Designing a minibinder against Myotis Lithostathine-like

An arginine on a loop puts a positive charge at one edge of this site on Lithostathine-like, a protein from Myotis. Beside it, a strand and a helix present aromatic rings and a leucine, with serines, a lysine and an asparagine nearby. Our binder is a helical miniprotein of 63 residues. Every structure and outcome here is computed, and nothing has been measured.

Target sequence: RDTMLPPMALPRMSWMLLSCLMLLSQVQGEDTKEESLPKISCPKGSYVFRSHCYALFRTAKTWPDADLTCQKRYSGFLASVLSGAEASFLASLVKNNLNTCDYVWIGLHDPTEGLEPNADGWEWSNRDVMNYSAWEKDPASIPTSGHCGSLSQNSGYLFWKDYNCNEKLAYVCKFKG

Starting binder: QGFNLKDPEELQAFLQLLEMAGVEKAVKEGFDYKKALKEDDPEVMKALKKMFPKEEIEYFKSQ

The predicted pose of the binder on its target:
Amino acid sequence: RDTMLPPMALPRMSWMLLSCLMLLSQVQGEDTKEESLPKISCPKGSYVFRSHCYALFRTAKTWPDADLTCQKRYSGFLASVLSGAEASFLASLVKNNLNTCDYVWIGLHDPTEGLEPNADGWEWSNRDVMNYSAWEKDPASIPTSGHCGSLSQNSGYLFWKDYNCNEKLAYVCKFKG
Amino acid sequence: QGFNLKDPEELQAFLQLLEMAGVEKAVKEGFDYKKALKEDDPEVMKALKKMFPKEEIEYFKSQ
């Protein structure tokens, strides 16, 4: 957003100051190549929703191994679900790509393993705020719940099911492209 | 409800889902999604029924 007018008005200005301004402008121009949020280009094989990319993986992994695999991508984690629109998007994406999977990992987990009262230990692996809830059954009402969360085929992948973190499932990564 | 098709970013995601489900015309220039929904375009409706519950489809048609 540099204006071209000021340098033309200062012919007696020190060329050391002009050189410094030109260098800063060049560095900013190089560094500022199109920070265009939320318009992102997602890699081949992944899909865009708002400011994020989503990739699905059929090769089954435990929840921790799946999350580590997602972390290989820029700001990548197992997918959080923060709105009904995002839930609808993910459900449709999973239906089209993982048509035989009873459960698919998302970024839900309870690192307190049920020790926090009222199931308040559940969080997203990417640390997104837990301000949207779509549990198929409230984990606070389940005495022996699993401590990781999945999308349930029985719900059309719209609702969440607690599941054993050591089971190997297909999974969804959410990342920045 | 689900997608707000008046939001350009959600519309983009909606059209991407249609293409993924086999409606390749959904991402081509000139595709009129409103007309397709209003007229129950067979290719579009087949894809939507695969991906969304009936209530959500009616919501899309109401926009």
């Amino acid at each position: 957003r540099d204006t071209m007018l000021p340098p033309m008005a200062l012919p007696r200005m020190s060329w050391m100051l002009l050189s410094c301004l030109m260098l800063l402008s060049q560095v900013q121009g190089e560094d500022t190549k199109e920070e265009s949020l939320p318009k992102i280009s997602c890699p081949k094989g992944s899909y865009v929703f708002r400011s994020h990319c989503y990739a699905l993986f059929r090769t089954a992994k435990t929840w921790p191994d799946a999350d580590l695999t997602c972390q290989k991508r820029y700001s990548g984690f197992l997918a959080s679900v923060l709105s009904g629109a995002e839930a609808s998007f993910l459900a449709s994406l999973v239906k089209n790509n993982l048509n035989t999977c009873d459960y698919v990992w998302i970024g839900l987990h309870d690192p307190t393993e049920g020790l926090e009262p009222n199931a308040d230990g559940w969080e997203w692996s990417n640390r997104d705020v837990m301000n949207y809830s779509a549990w198929e059954k409230d984990p606070a009402s389940i005495p022996t719940s699993g401590h990781c969360g999945s999308l349930s085929q029985n719900s059309g992948y719209l609702f969440w099911k607690d599941y054993n973190c050591n089971e190997k499932l297909a999974y969804v990564c959410k990342f920045k492209g | 409800q689900g997608f707000n098709l008046k939001d350009p970013e959600e519309l983009q995601a909606f059209l991407q889902l249609l293409e993924m489900a086999g409606v390749e015309k959904a991402v081509k220039e000139g595709f009129d999604y409103k007309k397709a929904l209003k007229e129950d375009d067979p290719e579009v409706m087949k894809a939507l029924k695969k991906m969304f519950p009936k209530e959500e489809i009616e919501y899309f048609k109401s926009q």

The binder's first helix lies against the target's Tyr47, Phe49, Phe89 and Leu93, while its residues 51 to 56 reach the target helix from Ser88 to Asn96. Each variant is compared with the baseline, the best design so far. All mutations are in the binder.

1. Glu9, in the first helix, rests against the target's Pro38 and forms a salt bridge with its Arg50. Met51, in the third helix, contacts the target's Ser92 and Asn96 and makes backbone hydrogen bonds with Ser92 and Lys95. Will Glu9→Phe with Met51→Tyr let the binder engage the target more strongly? Prediction: no, less strongly. The model cannot place this variant with confidence. Losing a charge pair or accommodating a bulky ring could each be responsible.

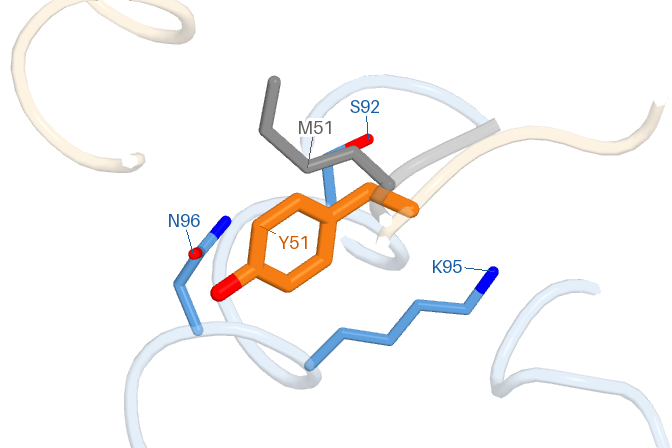
Met51→Tyr laid onto the baseline's pose near the target's Ser92, Lys95 and Asn96, with the old side chain gray, the new one orange and target residues blue. Throughout, dashed lines are the polar contacts of just the one model drawn; only those that persist from model to model count as bonds in the text.

2. Met20, in the first helix, nestles among the target's Tyr47, Leu93 and Asn96. Glu56, in the fourth, hydrogen-bonds to the target's Ser88. How do Met20→Phe and Glu56→Asp affect affinity? Prediction: affinity decreases, and no reliable pose emerges. A rigid ring may fit poorly where methionine can bend, or the shorter aspartate may fall short of the serine.

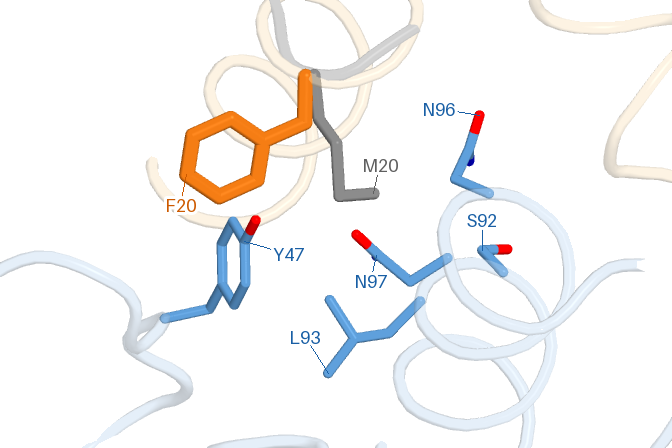
Met20→Phe laid onto the baseline's pose, with the target's Tyr47, Leu93 and Asn96.

3. Glu9 pairs with the target's Arg50, and Glu56 with its Ser88. How do Glu9→Asp and Glu56→Asp alter the interaction? Prediction: it is diminished, and the binder's placement becomes uncertain. Both charges survive, but each side chain is a carbon shorter, so reach probably matters at one or both positions.

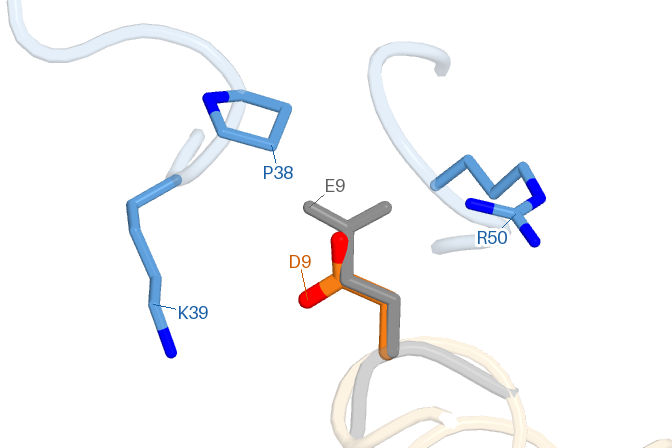
Glu9→Asp overlaid on the baseline complex beside the target's Pro38, Lys39 and Arg50.

4. Glu10, in the first helix, also forms a salt bridge with the target's Arg50, and Phe52, in a loop, leans on the target's Ser92. Will Glu10→Ala with Phe52→Leu tighten the binder's hold? Prediction: no, the hold is weaker, with no dependable pose. Alanine cannot pair with arginine and leucine offers less surface than a ring, but we cannot apportion the loss.

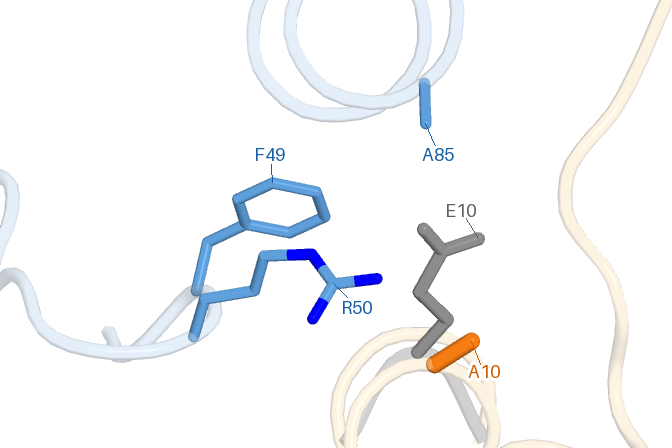
Glu10→Ala overlaid on the baseline complex near the target's Phe49, Arg50 and Ala85.

5. Glu9 meets the target's Pro38 and Arg50, while Phe52 covers its Ser92. What do Glu9→Leu and Phe52→Ser do to affinity? Prediction: affinity decreases, and the complex is unresolved. Phenylalanine, aspartate and leucine at position 9 have now all appeared in weaker variants. That suggests a need for a long acidic side chain, although each came with a second mutation.

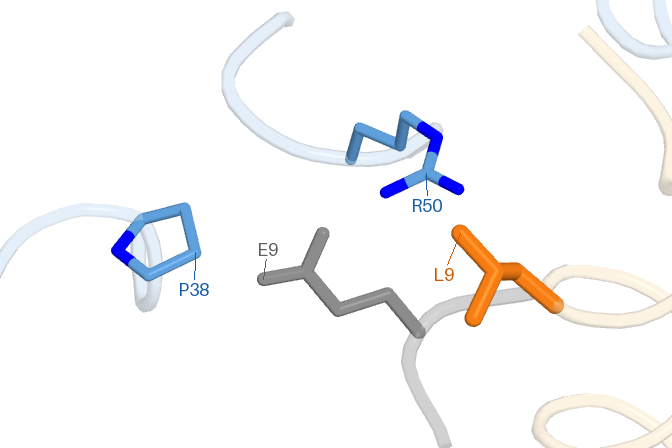
Glu9→Leu laid onto the baseline's pose beside the target's Pro38 and Arg50.

6. In the opening loop, Gly2 only grazes the target's Ala85 and Ser88, while Phe3 sits against its Phe49, Ser88 and Phe89. How do Gly2→Asp and Phe3→Tyr change the interaction? Prediction: it is diminished, with no trustworthy binding position. Tyrosine may bring a hydroxyl into an oily patch, or aspartate may restrict a loop that relies on glycine's flexibility.

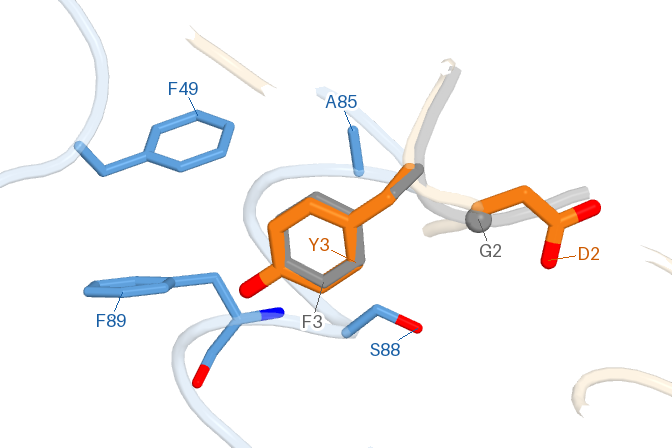
Gly2→Asp and Phe3→Tyr laid onto the baseline's pose by the target's Phe49, Ala85, Ser88 and Phe89.

7. Glu56 accepts a hydrogen bond from the target's Ser88. Will Glu56→Leu alone let the binder engage more strongly? Prediction: no, less strongly, and the pose is uncertain. This time the loss belongs to one position. Leucine's side chain cannot hydrogen-bond, which is the likely reason.

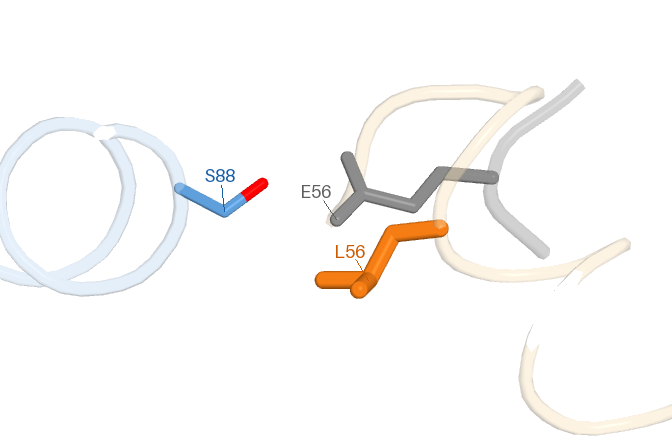
Glu56→Leu overlaid on the baseline complex next to the target's Ser88.

8. Pro53 lies in the loop between the third and fourth helices and has no lasting contact with the target. What is the effect of Pro53→Thr on affinity? Prediction: affinity increases, and this variant becomes the baseline. Thr53 just brushes the target's Leu158, which hardly explains the gain. Releasing proline's backbone constraint may let the loop settle more comfortably.

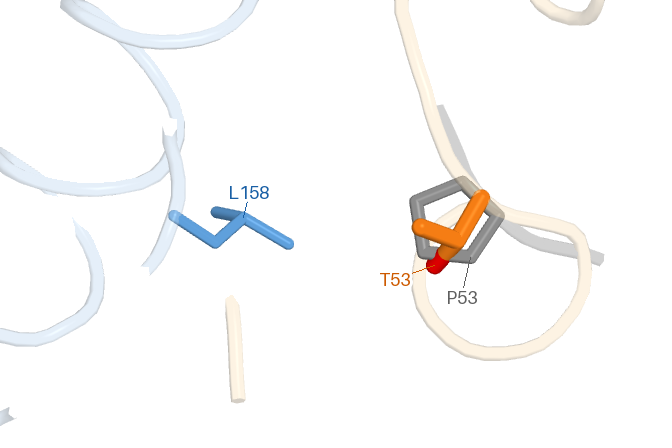
Pro53→Thr with the target's Leu158.

9. In this baseline, Phe3 touches the target's Phe49, Ala85, Ser88 and Phe89. Glu58, in the fourth helix, makes no steady target contact. How do Phe3→Leu and Glu58→Ala alter the interaction? Prediction: it is enhanced, and both mutations are carried forward. Leu3 keeps only Phe49 and Ala85, and Ala58 stays clear of the target. Meanwhile, the binder's Gln16 gains packing against Val48 and its Leu17 against Leu93. The first helix may have reseated, or alanine may steady the fourth, so neither mutation can claim the credit.

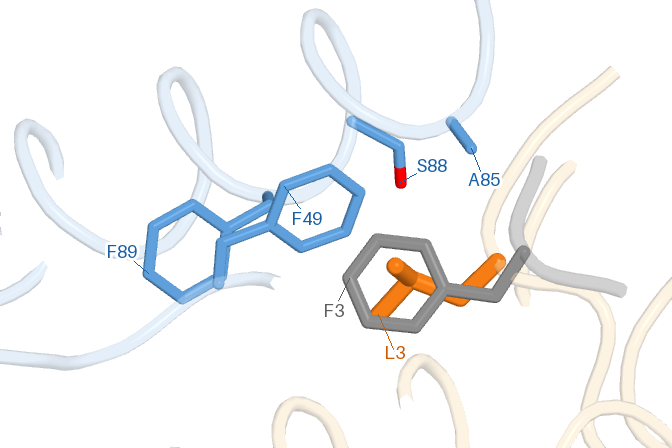
Phe3→Leu among the target's Phe49, Ala85, Ser88 and Phe89.

10. Phe60, in the fourth helix, has no persistent contact with the target. Will Phe60→Leu make the binder engage more strongly? Prediction: no, far less strongly, and no confident pose remains. Target contacts do not account for this. The ring may support the binder's own fold.

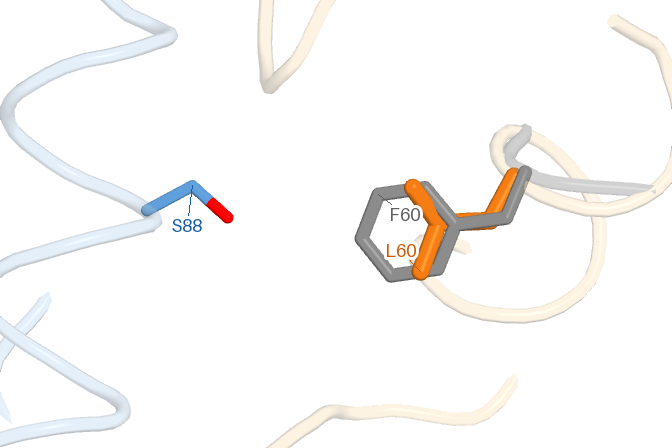
Phe60→Leu laid onto the baseline's pose, with the target's Ser88.

11. Met51 now rests on the target's Ser92 and makes a backbone hydrogen bond with its Lys95. How does Met51→Tyr, on its own, affect affinity? Prediction: affinity decreases sharply, and the binder cannot be reliably placed. A rigid, polar-tipped ring is probably too bulky this close to the target helix. It may also have contributed to the loss in the first variant.

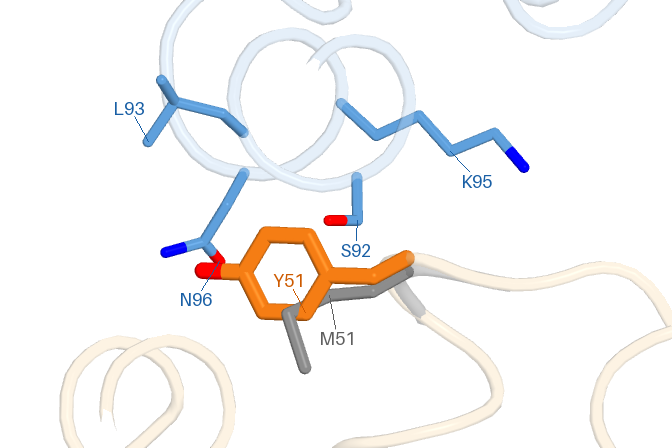
Met51→Tyr overlaid on the baseline complex by the target's Ser92, Leu93, Lys95 and Asn96.

12. Glu56 still hydrogen-bonds to the target's Ser88. How does Glu56→Phe alter the interaction? Prediction: it is greatly diminished, leaving the pose unsettled. Phenylalanine, like leucine, offers the serine no comparable polar partner. Together with the aspartate variants, this suggests that the position needs both polarity and length.

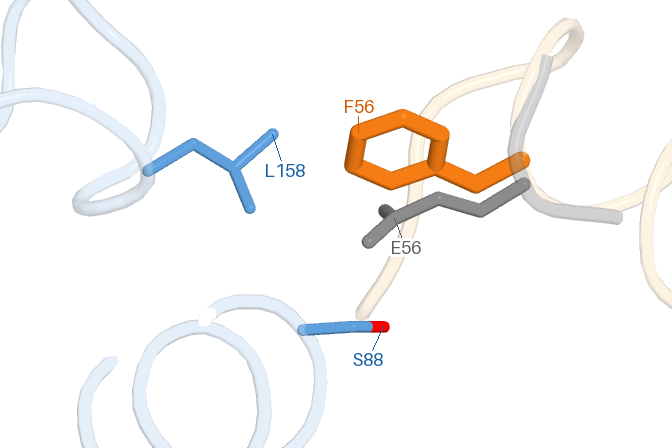
Glu56→Phe laid onto the baseline's pose near the target's Ser88 and Leu158.

13. In the first helix, Gln16 lies against the target's Tyr47 and Val48 and hydrogen-bonds to the Val48 backbone. Leu17 fits against the target's Phe89, Ser92 and Leu93. Will Gln16→Lys with Leu17→Phe strengthen engagement? Prediction: no, engagement is much weaker, with no credible pose. Lysine lacks the amide that suits a strand's backbone, and phenylalanine may overfill leucine's space. Either could be the cause.

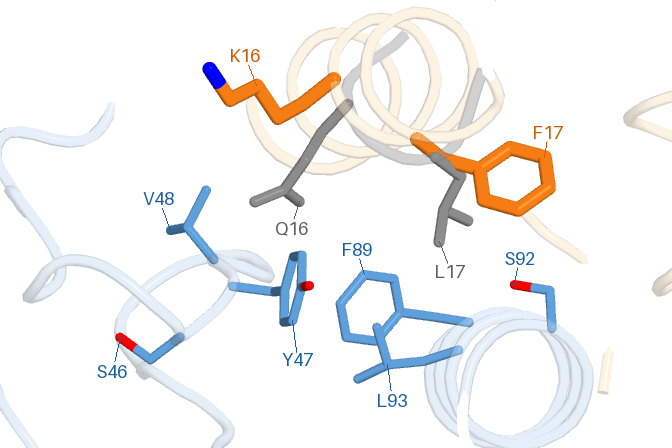
Gln16→Lys and Leu17→Phe laid onto the baseline's pose by the target's Tyr47, Val48, Phe89 and Leu93.

14. Leu3 touches the target's Phe49 and Ala85, and Gln16 bonds to the backbone of its Val48. What do Leu3→Trp and Gln16→Leu do to affinity? Prediction: affinity falls steeply, and the model settles on no firm arrangement. Tryptophan may be too large for this patch, while leucine gives up the hydrogen bond. Both variants lacking the Gln16 amide fare poorly, though neither isolates it.

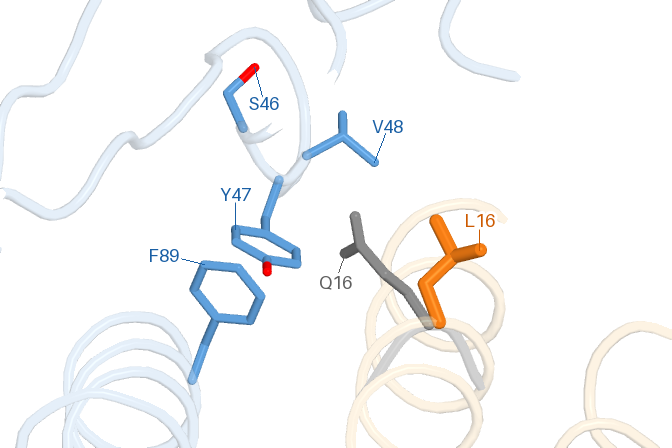
Gln16→Leu overlaid on the baseline complex beside the target's Tyr47, Val48 and Phe89.

15. Asp7, just before the first helix, forms a salt bridge with the target's Arg50. Ala13, within that helix, tucks against the target's Phe49 and Phe89. How do Asp7→Glu and Ala13→Glu change the interaction? Prediction: it is greatly diminished, and the binding position is in doubt. Forcing a larger, charged side chain against aromatic rings seems the likelier problem, but the longer acid at position 7 may also contribute.

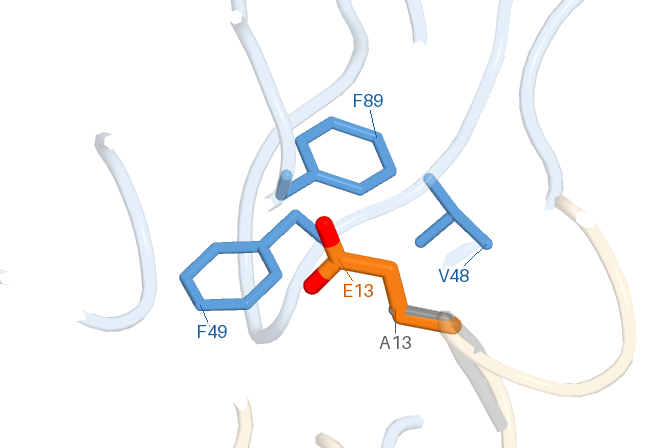
Ala13→Glu laid onto the baseline's pose by the target's Val48, Phe49 and Phe89.

16. Leu3 contacts the target's Phe49 and Ala85, and Met51 its Ser92 and Lys95. Will Leu3→Phe with Met51→Leu let the binder engage more strongly? Prediction: yes, far more strongly, and this becomes the baseline. The restored Phe3 lies against Phe49, Ser88 and Phe89. Leu51 contacts Ser92 and Asn96, with backbone hydrogen bonds to Ser92 and Lys95. Aromatic packing and a compact side chain at position 51 may both help. However, the starting design makes these same contacts, so they do not fully explain the gain.

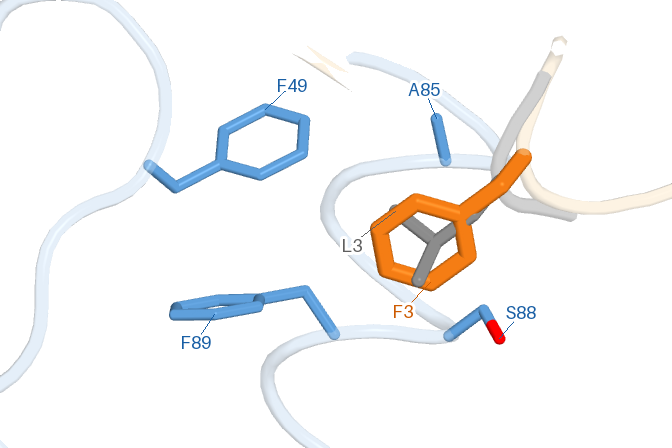
Leu3→Phe among the target's Phe49, Ala85, Ser88 and Phe89.

17. Phe60 still makes no steady contact with the target. How does Phe60→Leu affect affinity in this baseline? Prediction: affinity decreases sharply, again without a reliable pose. The same loss in two backgrounds strengthens the inference that this ring helps hold the binder in shape.

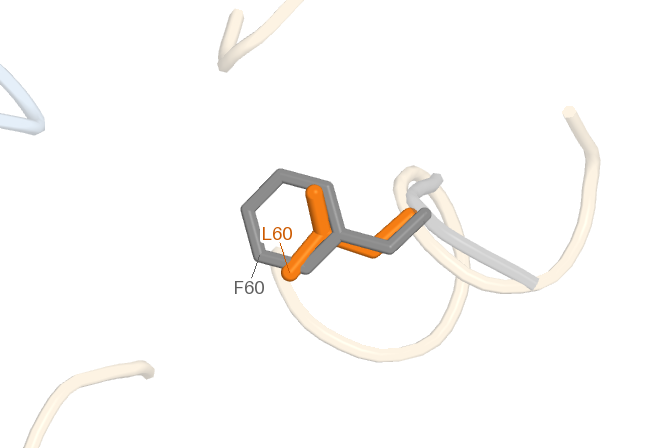
Phe60→Leu laid onto the baseline's pose, with no target residue close enough to be drawn.

The best design overall is variant 16, which carries Met51→Leu, Pro53→Thr and Glu58→Ala, with Phe3 back as it began. It is predicted to bind far better than the starting design, and its modelled interface is confident.

Final binder: QGFNLKDPEELQAFLQLLEMAGVEKAVKEGFDYKKALKEDDPEVMKALKKLFTKEEIAYFKSQ

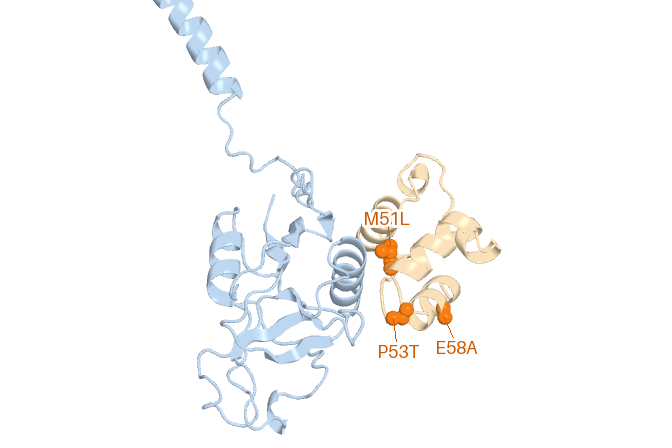
The final complex, with the target pale blue, the binder pale orange and the side chains that differ from the start as orange spheres.

So what does this target want? The predictions favor a hydrophobic binder face over the target's Tyr47, Phe49, Phe89 and Leu93: an aromatic Phe3, a small Ala13, an aliphatic Leu17 and a flexible Met20. Leucine also serves at position 3. Around this face, they favor the acidic Asp7, Glu9 and Glu10 for the target's Arg50, the Gln16 amide for the Val48 backbone, and a long, polar Glu56 for Ser88. Along the target helix, the binder's Leu51 and Phe52 cover Ser92, and its Lys50 hydrogen-bonds to Asn96. Threonine is favored over proline at binder position 53.

The clearest things to avoid, each predicted to weaken binding on its own, are tyrosine at 51, leucine or phenylalanine at 56, and leucine in place of Phe60. Paired mutations argue more tentatively against removing or shortening the acids facing Arg50, losing the Gln16 amide, and crowding the hydrophobic face with extra bulk or charge.